The target is a putative pterin-4-alpha-carbinolamine dehydratase from Planctomycetota. The site lies mainly along one helix and the loop and strand that follow it, and the binder is an antibody Fv made of heavy chain (HC) and light chain (LC) variable domains. All structures and binding outcomes described here come from computation, not from measurement.

Target sequence: MAKKPTRPAAGSGPSKAAAAPSAPTSAGGNHAPVISDAEIETRLTTMPEWGHVGEALQRTFIFPDFVKAMTFVDRVAEEAEKAQHHPDILIRYNKVTMTLSTHDSGGITQKDFDLAQAMDRLA

Starting Fv sequence: VH: QVQLVQSGAEVKKPGASVKVSCKASGYTFTERPMNWMRQAPGQGLEWMGWIILSPGKPTYADKFQGRVTFTLDTSISTAYMELSRLRSDDTAVYYCARLQLGSEAKYYWGQGTLVTVSS VL: DVVMTQSPLSLPVTLGQPASISCRSSQSLLASNGKNVLHWYLQKPGQSPQLLIYLASKRESGVPDRFSGSGSGTDFTLKISRVEAEDVGVYYCMQALQLPITFGQGTKLEIK

Backbone model:
Amino acid sequence: MAKKPTRPAAGSGPSKAAAAPSAPTSAGGNHAPVISDAEIETRLTTMPEWGHVGEALQRTFIFPDFVKAMTFVDRVAEEAEKAQHHPDILIRYNKVTMTLSTHDSGGITQKDFDLAQAMDRLA
Amino acid sequence: QVQLVQSGAEVKKPGASVKVSCKASGYTFTERPMNWMRQAPGQGLEWMGWIILSPGKPTYADKFQGRVTFTLDTSISTAYMELSRLRSDDTAVYYCARLQLGSEAKYYWGQGTLVTVSS
Amino acid sequence: DVVMTQSPLSLPVTLGQPASISCRSSQSLLASNGKNVLHWYLQKPGQSPQLLIYLASKRESGVPDRFSGSGSGTDFTLKISRVEAEDVGVYYCMQALQLPITFGQGTKLEIK
């Protein structure tokens, strides 16, 4: 998972020691449009393995073994890097849960659907 | 264990209303739309519509528009279907279902609720 | 609305023999992503429907490999290579490409 490298400055005096360094993101003013809930559900009729979970798309892929699961993850990583859009990836043995959202836009965008469709082709 | 559990059978007179509940357990209730279907005795399945769970937006099949209302109570993971101005040809088993696989790759149907409309 | 037409509507089969059910749609079910949004359900006597095949050809988890689906566009087939007693029930095809979601009339499979 790639994040923008920007970090806020450390705290000030009196000591703001509780201000942990955080990695906020600041995308340029160019945000992909958020897709409405109604349109998301319409699109998901053609992608029935995917769910709308919170403000994200999610699917669990199941493989015969761990090696095959990791091979799939590596192939997804190549596609995510090309797209400059990255999923949250949870690997539990032979199950890979992919979660897609567009944090800079605050919801689900076409970038999420594009990568979800790429993942479906790679599975 | 994931289940959709529906309220019990009902007998109604023509002109009345019926409200069927569908409680989800063992699962994230808001993940995907809740669908409502019905099946008249000896007949096939008919989609009545669905409700998108956030923000609770229903879509109704044209045949039922104006007579059916879908609602939610997310605090108890329960969906409701209310059908008004009942007719004898509304006698059917009513099902709630998740027809899309979602993140758990599973389809779920309730056990069905028989609604009998007779004079 | 997309009309789904199944044939046959009644299918008596000798135990151990193959069975085949046709489903035809009034409009193409091929989505722009190359997927056919056509699903097959079995409703066993006294039960709710259960998913067998999704996206025309993918078997649901736990469904025996004697069940297979094929077809594209408007013409789809469910096959059972060797019918077993537990396969008795009514089979439905369902399209979910367009709202309203629509079902075929059902095919009642019986052991003769």

Residues are numbered sequentially along each chain, without an antibody numbering scheme. Each variant is built from the best design so far, called the reference, and is compared with it. The starting Fv is the initial reference.

Variant 1 carries LC L55S in CDR-L2, where the leucine rests against target P48. The substitution is predicted to impair binding. The variant cannot be placed on the target with confidence, so its contacts are unknown. A small, polar serine probably cannot replace the nonpolar surface that leucine offers the proline ring. The reference is unchanged.

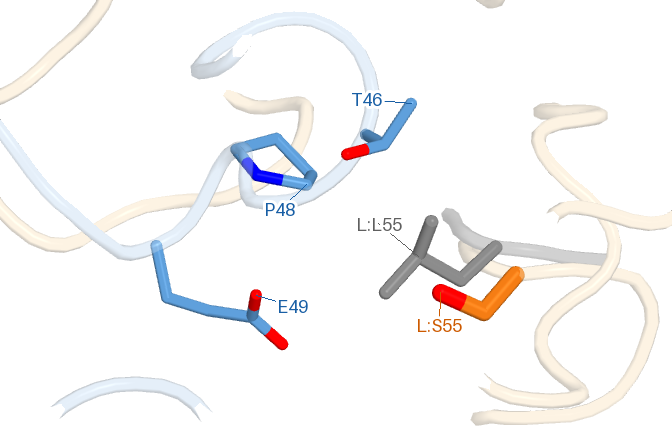
LC L55S is overlaid on the reference pose near target T46, P48 and E49, with the old side chain in gray, the new one in orange and target residues in blue. Only one of the repeated predictions is pictured each time, with dashes for its possible hydrogen bonds; a bond that most other predictions lack is treated as absent in the text.

Variant 2 combines LC N33Y/L55K. In the reference, LC N33 of CDR-L1 hydrogen bonds to both the backbone and the side chain of target T46, while LC L55 meets target P48. This pair is expected to reduce affinity and is set aside. No reliable pose emerges. Tyrosine may be too large to reproduce the amide's hydrogen bonds, and lysine brings a charge to a nonpolar contact, but their effects cannot be separated.

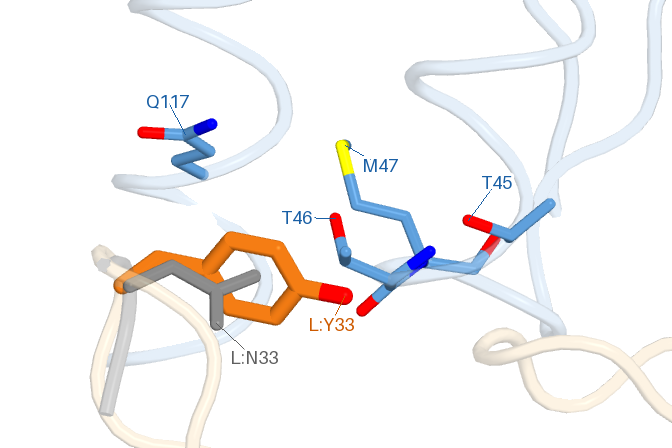
LC N33Y is overlaid on the reference pose beside target T45, T46, M47 and Q117.

Variant 3 alters both chains with HC S103K/LC V37A. The serine, in CDR-H3, lies against target Q58 and hydrogen bonds through its backbone to target T60; the valine, in CDR-L1, contacts target T46. Together the substitutions are predicted to improve binding, and the variant becomes the reference. HC K103 has no persistent partner, and LC A37 only grazes target T45 and T46. However, the Fv shifts, bringing HC W50 against target T42, LC N33 against target Q117 and LC L55 against target T46. The benefit may come from this repositioning, although neither substitution can be credited alone.

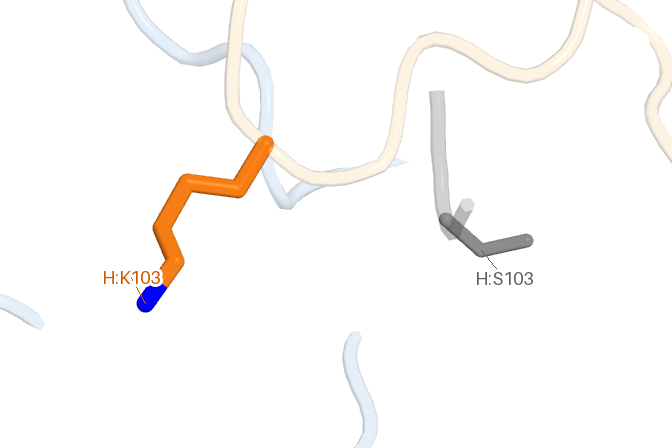
HC S103K is shown with the earlier binder superimposed on the variant's pose.

Variant 4 introduces LC A31V in CDR-L1, where the alanine's methyl group sits against target T46. A large reduction in affinity is expected, and alanine is retained. The model yields no dependable pose. A plausible explanation is that this close contact leaves too little room for valine's branched side chain.

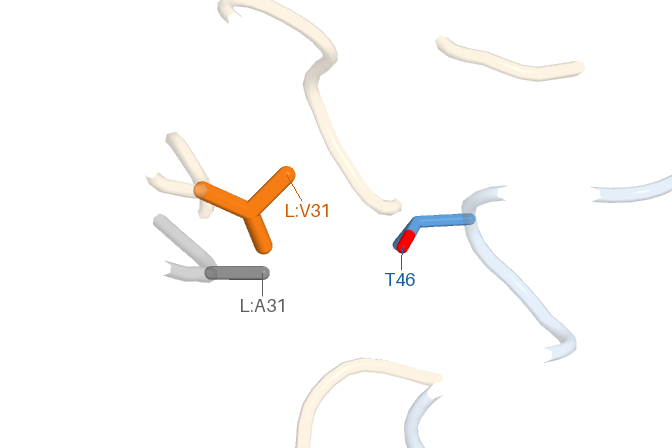
LC A31V is shown next to target T46.

Variant 5 makes two substitutions in CDR-L3, LC L97T/I101F. The leucine lightly touches target T42, and the isoleucine has no consistent target contact. The pair is expected to enhance affinity, so both are carried forward. LC T97 keeps the light contact with target T42, LC F101 just reaches target T45, and LC L99 loses its packing against target T42. These small changes do not readily explain the result. The larger aromatic ring may fill space or support nearby loops, but a contribution from threonine cannot be excluded.

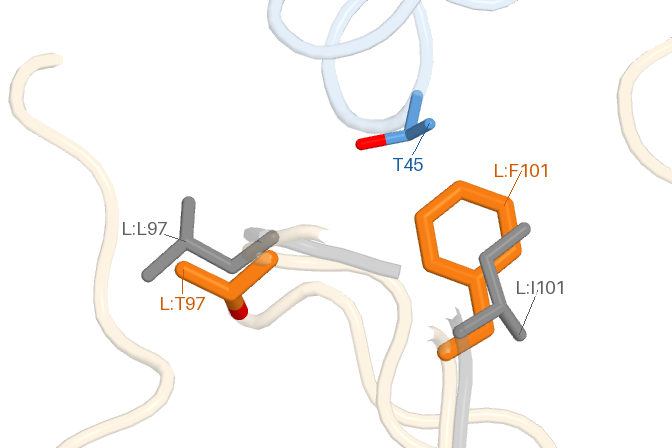
LC L97T/I101F is shown with target T45.

Variant 6 is HC W50I/LC A37P. The tryptophan of CDR-H2 lies across target A38 and E41 on the helix, and the alanine brushes target T45 and T46. This combination is predicted to impair binding severely, leaving the reference as it is. With no trustworthy pose, the cause is uncertain. Isoleucine lacks the broad face of the indole ring, while proline removes a backbone NH and could distort CDR-L1; either or both may be responsible.

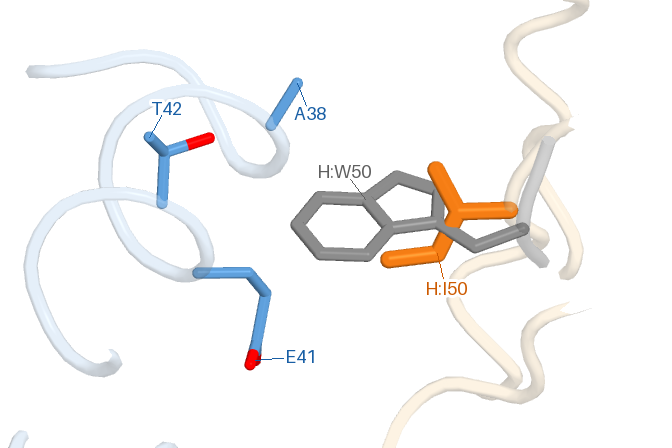
HC W50I is overlaid on the reference pose beside target A38, E41 and T42.

Variant 7 carries LC F101S, replacing the phenylalanine that marginally contacts target T45. It is expected to reduce affinity sharply, and phenylalanine stays. Serine makes no lasting contact with the target, and the Fv changes position. So large an effect from so light a contact suggests that the ring's bulk helps shape the binding surface.

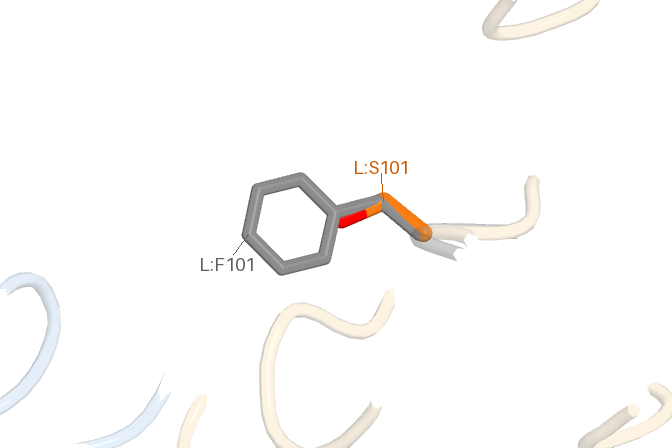
LC F101S is shown with the earlier binder superimposed on the variant's pose.

Variant 8 places HC R32H in CDR-H1. In the current reference, the arginine forms a salt bridge with target E41. Histidine is predicted to impair binding greatly and is not adopted. The resulting complex is too uncertain for contacts to be assigned. Histidine is shorter and mostly uncharged at neutral pH, so it is probably a poor partner for the glutamate.

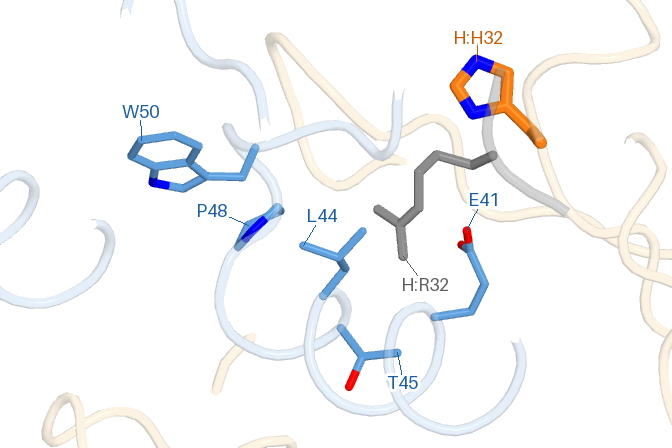
HC R32H is shown among target E41, L44, T45, P48 and W50.

Variant 9, HC R32M, exchanges the same partner of target E41 for a long, flexible, neutral side chain. This too is expected to reduce affinity substantially, so arginine remains. The pose moves, and methionine finds no stable target contact. Length and flexibility appear insufficient without the charge and hydrogen bond donors of the guanidinium group.

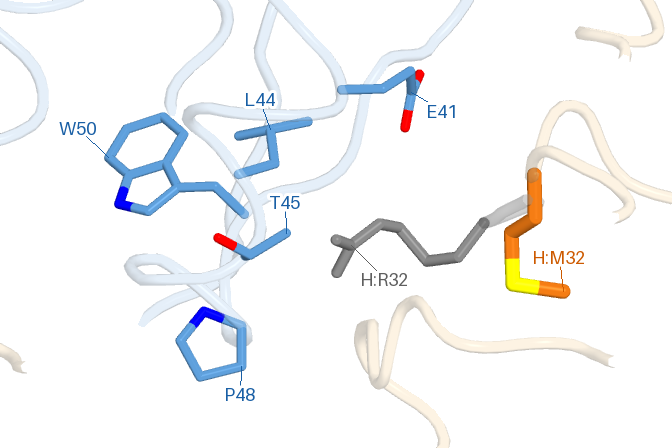
HC R32M is shown with target E41, L44, T45, P48 and W50.

Variant 10 combines HC R32F/I52T. Besides the arginine paired with target E41, it replaces a CDR-H2 isoleucine that rests on target D37 and E41. The variant is predicted to impair binding strongly and is discarded. It has no well-defined placement on the target. Phenylalanine cannot form the salt bridge, and threonine offers less nonpolar surface than isoleucine. Since replacing the arginine alone is already costly, the result says little about HC position 52.

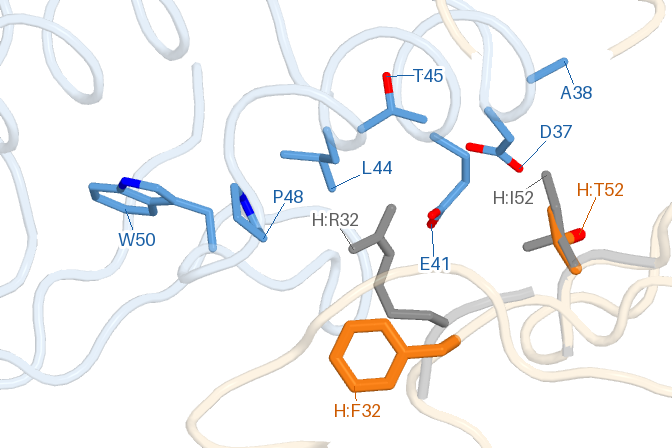
HC R32F/I52T is overlaid on the reference pose near target D37, A38, E41, L44, T45, P48 and W50.

Variant 11 uses HC R32Y, putting an aromatic ring with a hydroxyl group in place of the arginine that pairs with target E41. A steep reduction in affinity is expected, and the reference stands. Again the model gives no reliable pose. All the replacements tried here lack arginine's combination of reach, positive charge and multiple hydrogen bond donors, which is the likely common cause.

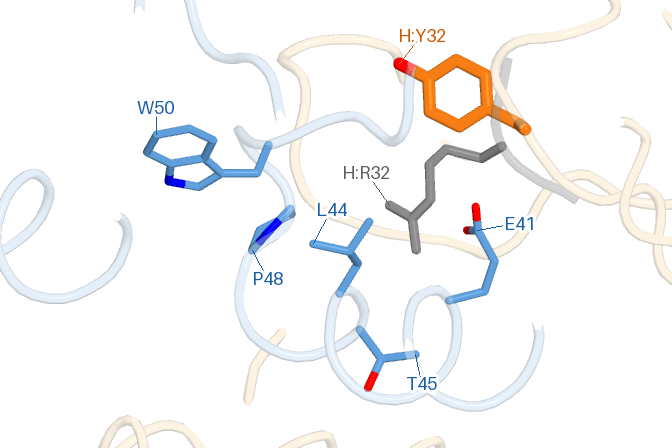
HC R32Y is overlaid on the reference pose among target E41, L44, T45, P48 and W50.

Variant 12 introduces HC P55K in CDR-H2, where proline makes only glancing contact with target D37. The substitution is predicted to improve binding greatly and enters the reference. Lysine lies along target D37 and forms salt bridges with both target D37 and target E55. Nearby HC K57 also gains a salt bridge to target D37. A long, positively charged side chain appears well suited to this acidic patch, whose charge proline cannot complement.

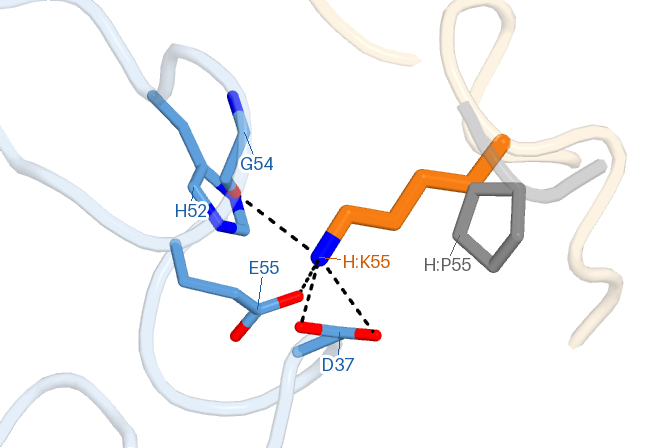
HC P55K is shown with target D37, H52, G54 and E55.

Variant 13 adds a methyl group to CDR-H3 through HC G102A, at a glycine that skims target P48 in the reference. It is expected to enhance affinity and is carried forward. Alanine itself still touches target P48 only lightly, but neighboring HC K103 gains a backbone-to-backbone hydrogen bond with that proline. Alanine allows fewer backbone conformations than glycine, so it may hold the loop in a shape suited to this bond.

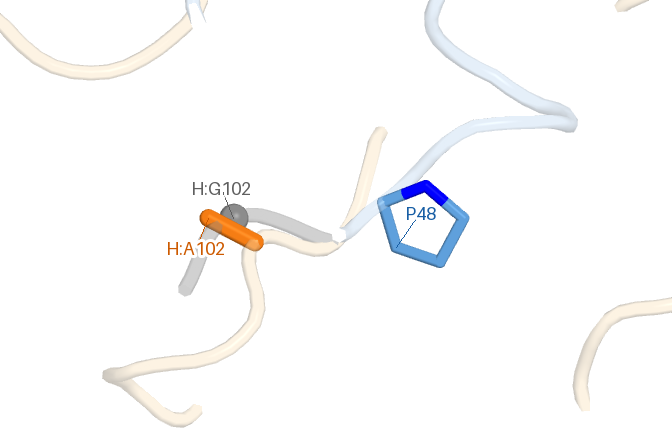
HC G102A is shown beside target P48.

Variant 14 makes two CDR-L1 positions polar with LC A31N/A37S. In the reference, LC A31 sits against target T46 and LC A37 against target T45. The pair is predicted to impair binding markedly, and both alanines are kept. Asparagine only grazes target T46, and serine makes faint contact with target T45 and T46. Some interactions appear: HC L101 meets target T45, LC N33 hydrogen bonds to target T46, and LC K35 bonds to that residue's backbone. However, HC Q100 loses its hydrogen bond to the backbone of target E41, along with its hydrogen bond and packing with target T45. These losses and the looser fit probably outweigh the gains, though the share of each substitution is unknown.

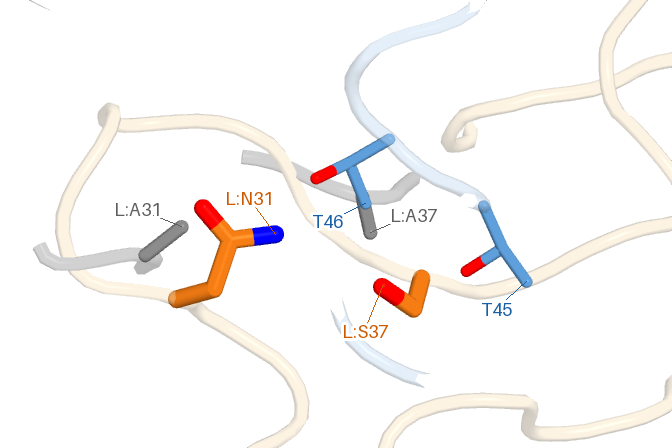
LC A31N/A37S is shown with target T45 and T46.

Variant 15 carries LC N33D, which changes charge while nearly preserving shape. The asparagine hydrogen bonds to the backbone of target T46 and leans on target Q117. Aspartate is expected to reduce affinity considerably and is not retained. It still contacts target Q117 but bonds to the side chain of target T46, while LC K35 gains a bond to the backbone of that threonine. The contacts alone do not explain so large an effect. Aspartate lacks the amide's hydrogen bond donor, and its charge may be unfavorable near backbone carbonyls on an already acidic site.

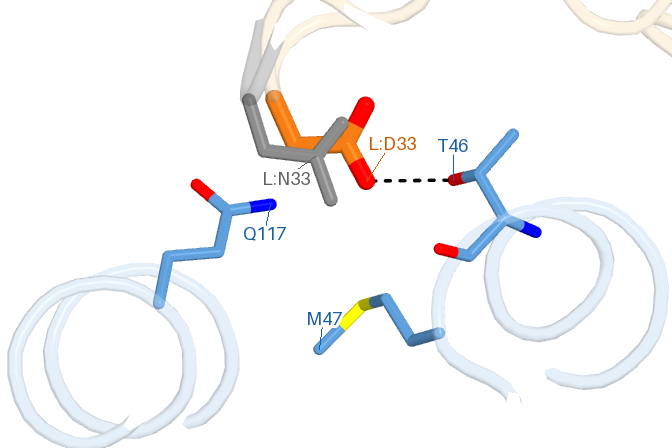
LC N33D is shown beside target T46, M47 and Q117.

The best design overall is variant 13, which carries HC P55K/G102A/S103K and LC V37A/L97T/I101F. Relative to the starting Fv, these substitutions together are predicted to improve binding greatly, and the interface is modelled with confidence.

Final Fv sequence: VH: QVQLVQSGAEVKKPGASVKVSCKASGYTFTERPMNWMRQAPGQGLEWMGWIILSKGKPTYADKFQGRVTFTLDTSISTAYMELSRLRSDDTAVYYCARLQLAKEAKYYWGQGTLVTVSS VL: DVVMTQSPLSLPVTLGQPASISCRSSQSLLASNGKNALHWYLQKPGQSPQLLIYLASKRESGVPDRFSGSGSGTDFTLKISRVEAEDVGVYYCMQATQLPFTFGQGTKLEIK

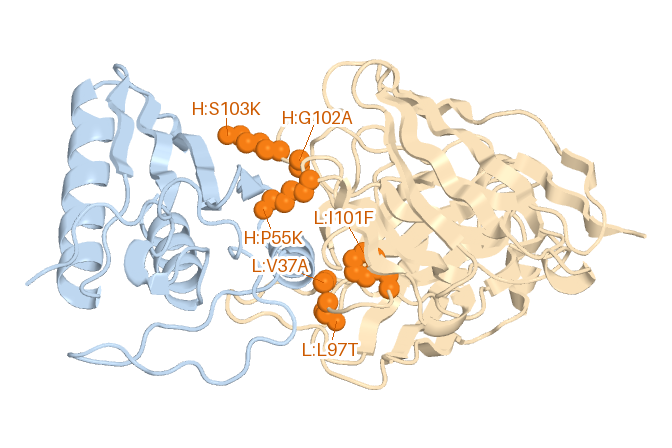
The final complex is shown with the target in pale blue, the binder in pale orange and the side chains that differ from the start as orange spheres.

For this target, the predictions favor positive charge facing the acidic patch, with HC K55 pairing with target D37 and E55 and HC K57 with target D37. Along the helix they favor nonpolar packing: HC W50 covers target A38, E41 and T42, supported by HC P33 and I52. Arginine is preferred at HC position 32 over every alternative tried. Although it pairs with target E41 in an earlier reference, in the final model it rests on target L44 and hydrogen bonds to the backbone of target P48 and W50, so its reach and donors may matter as much as its charge.

Around target T45 and T46, the predictions favor small side chains and neutral hydrogen bond partners. LC A31, A37 and A96 fit closely against these threonines, and LC L55 and K35 add packing on target T46. The amides of HC Q100 and LC N33 bond to target T45 and the backbone of target T46, respectively, while LC S32 bonds to target Q117. A bulky LC F101 and an alanine at HC position 102 are also preferred, probably as structural supports, with the backbone of HC K103 bonding to target P48. The changes predicted to be best avoided are replacing HC R32, enlarging LC A31, making both CDR-L1 alanines polar, placing a negative charge at LC position 33, reducing LC L55 or F101 to serine, and combining HC W50I with LC A37P.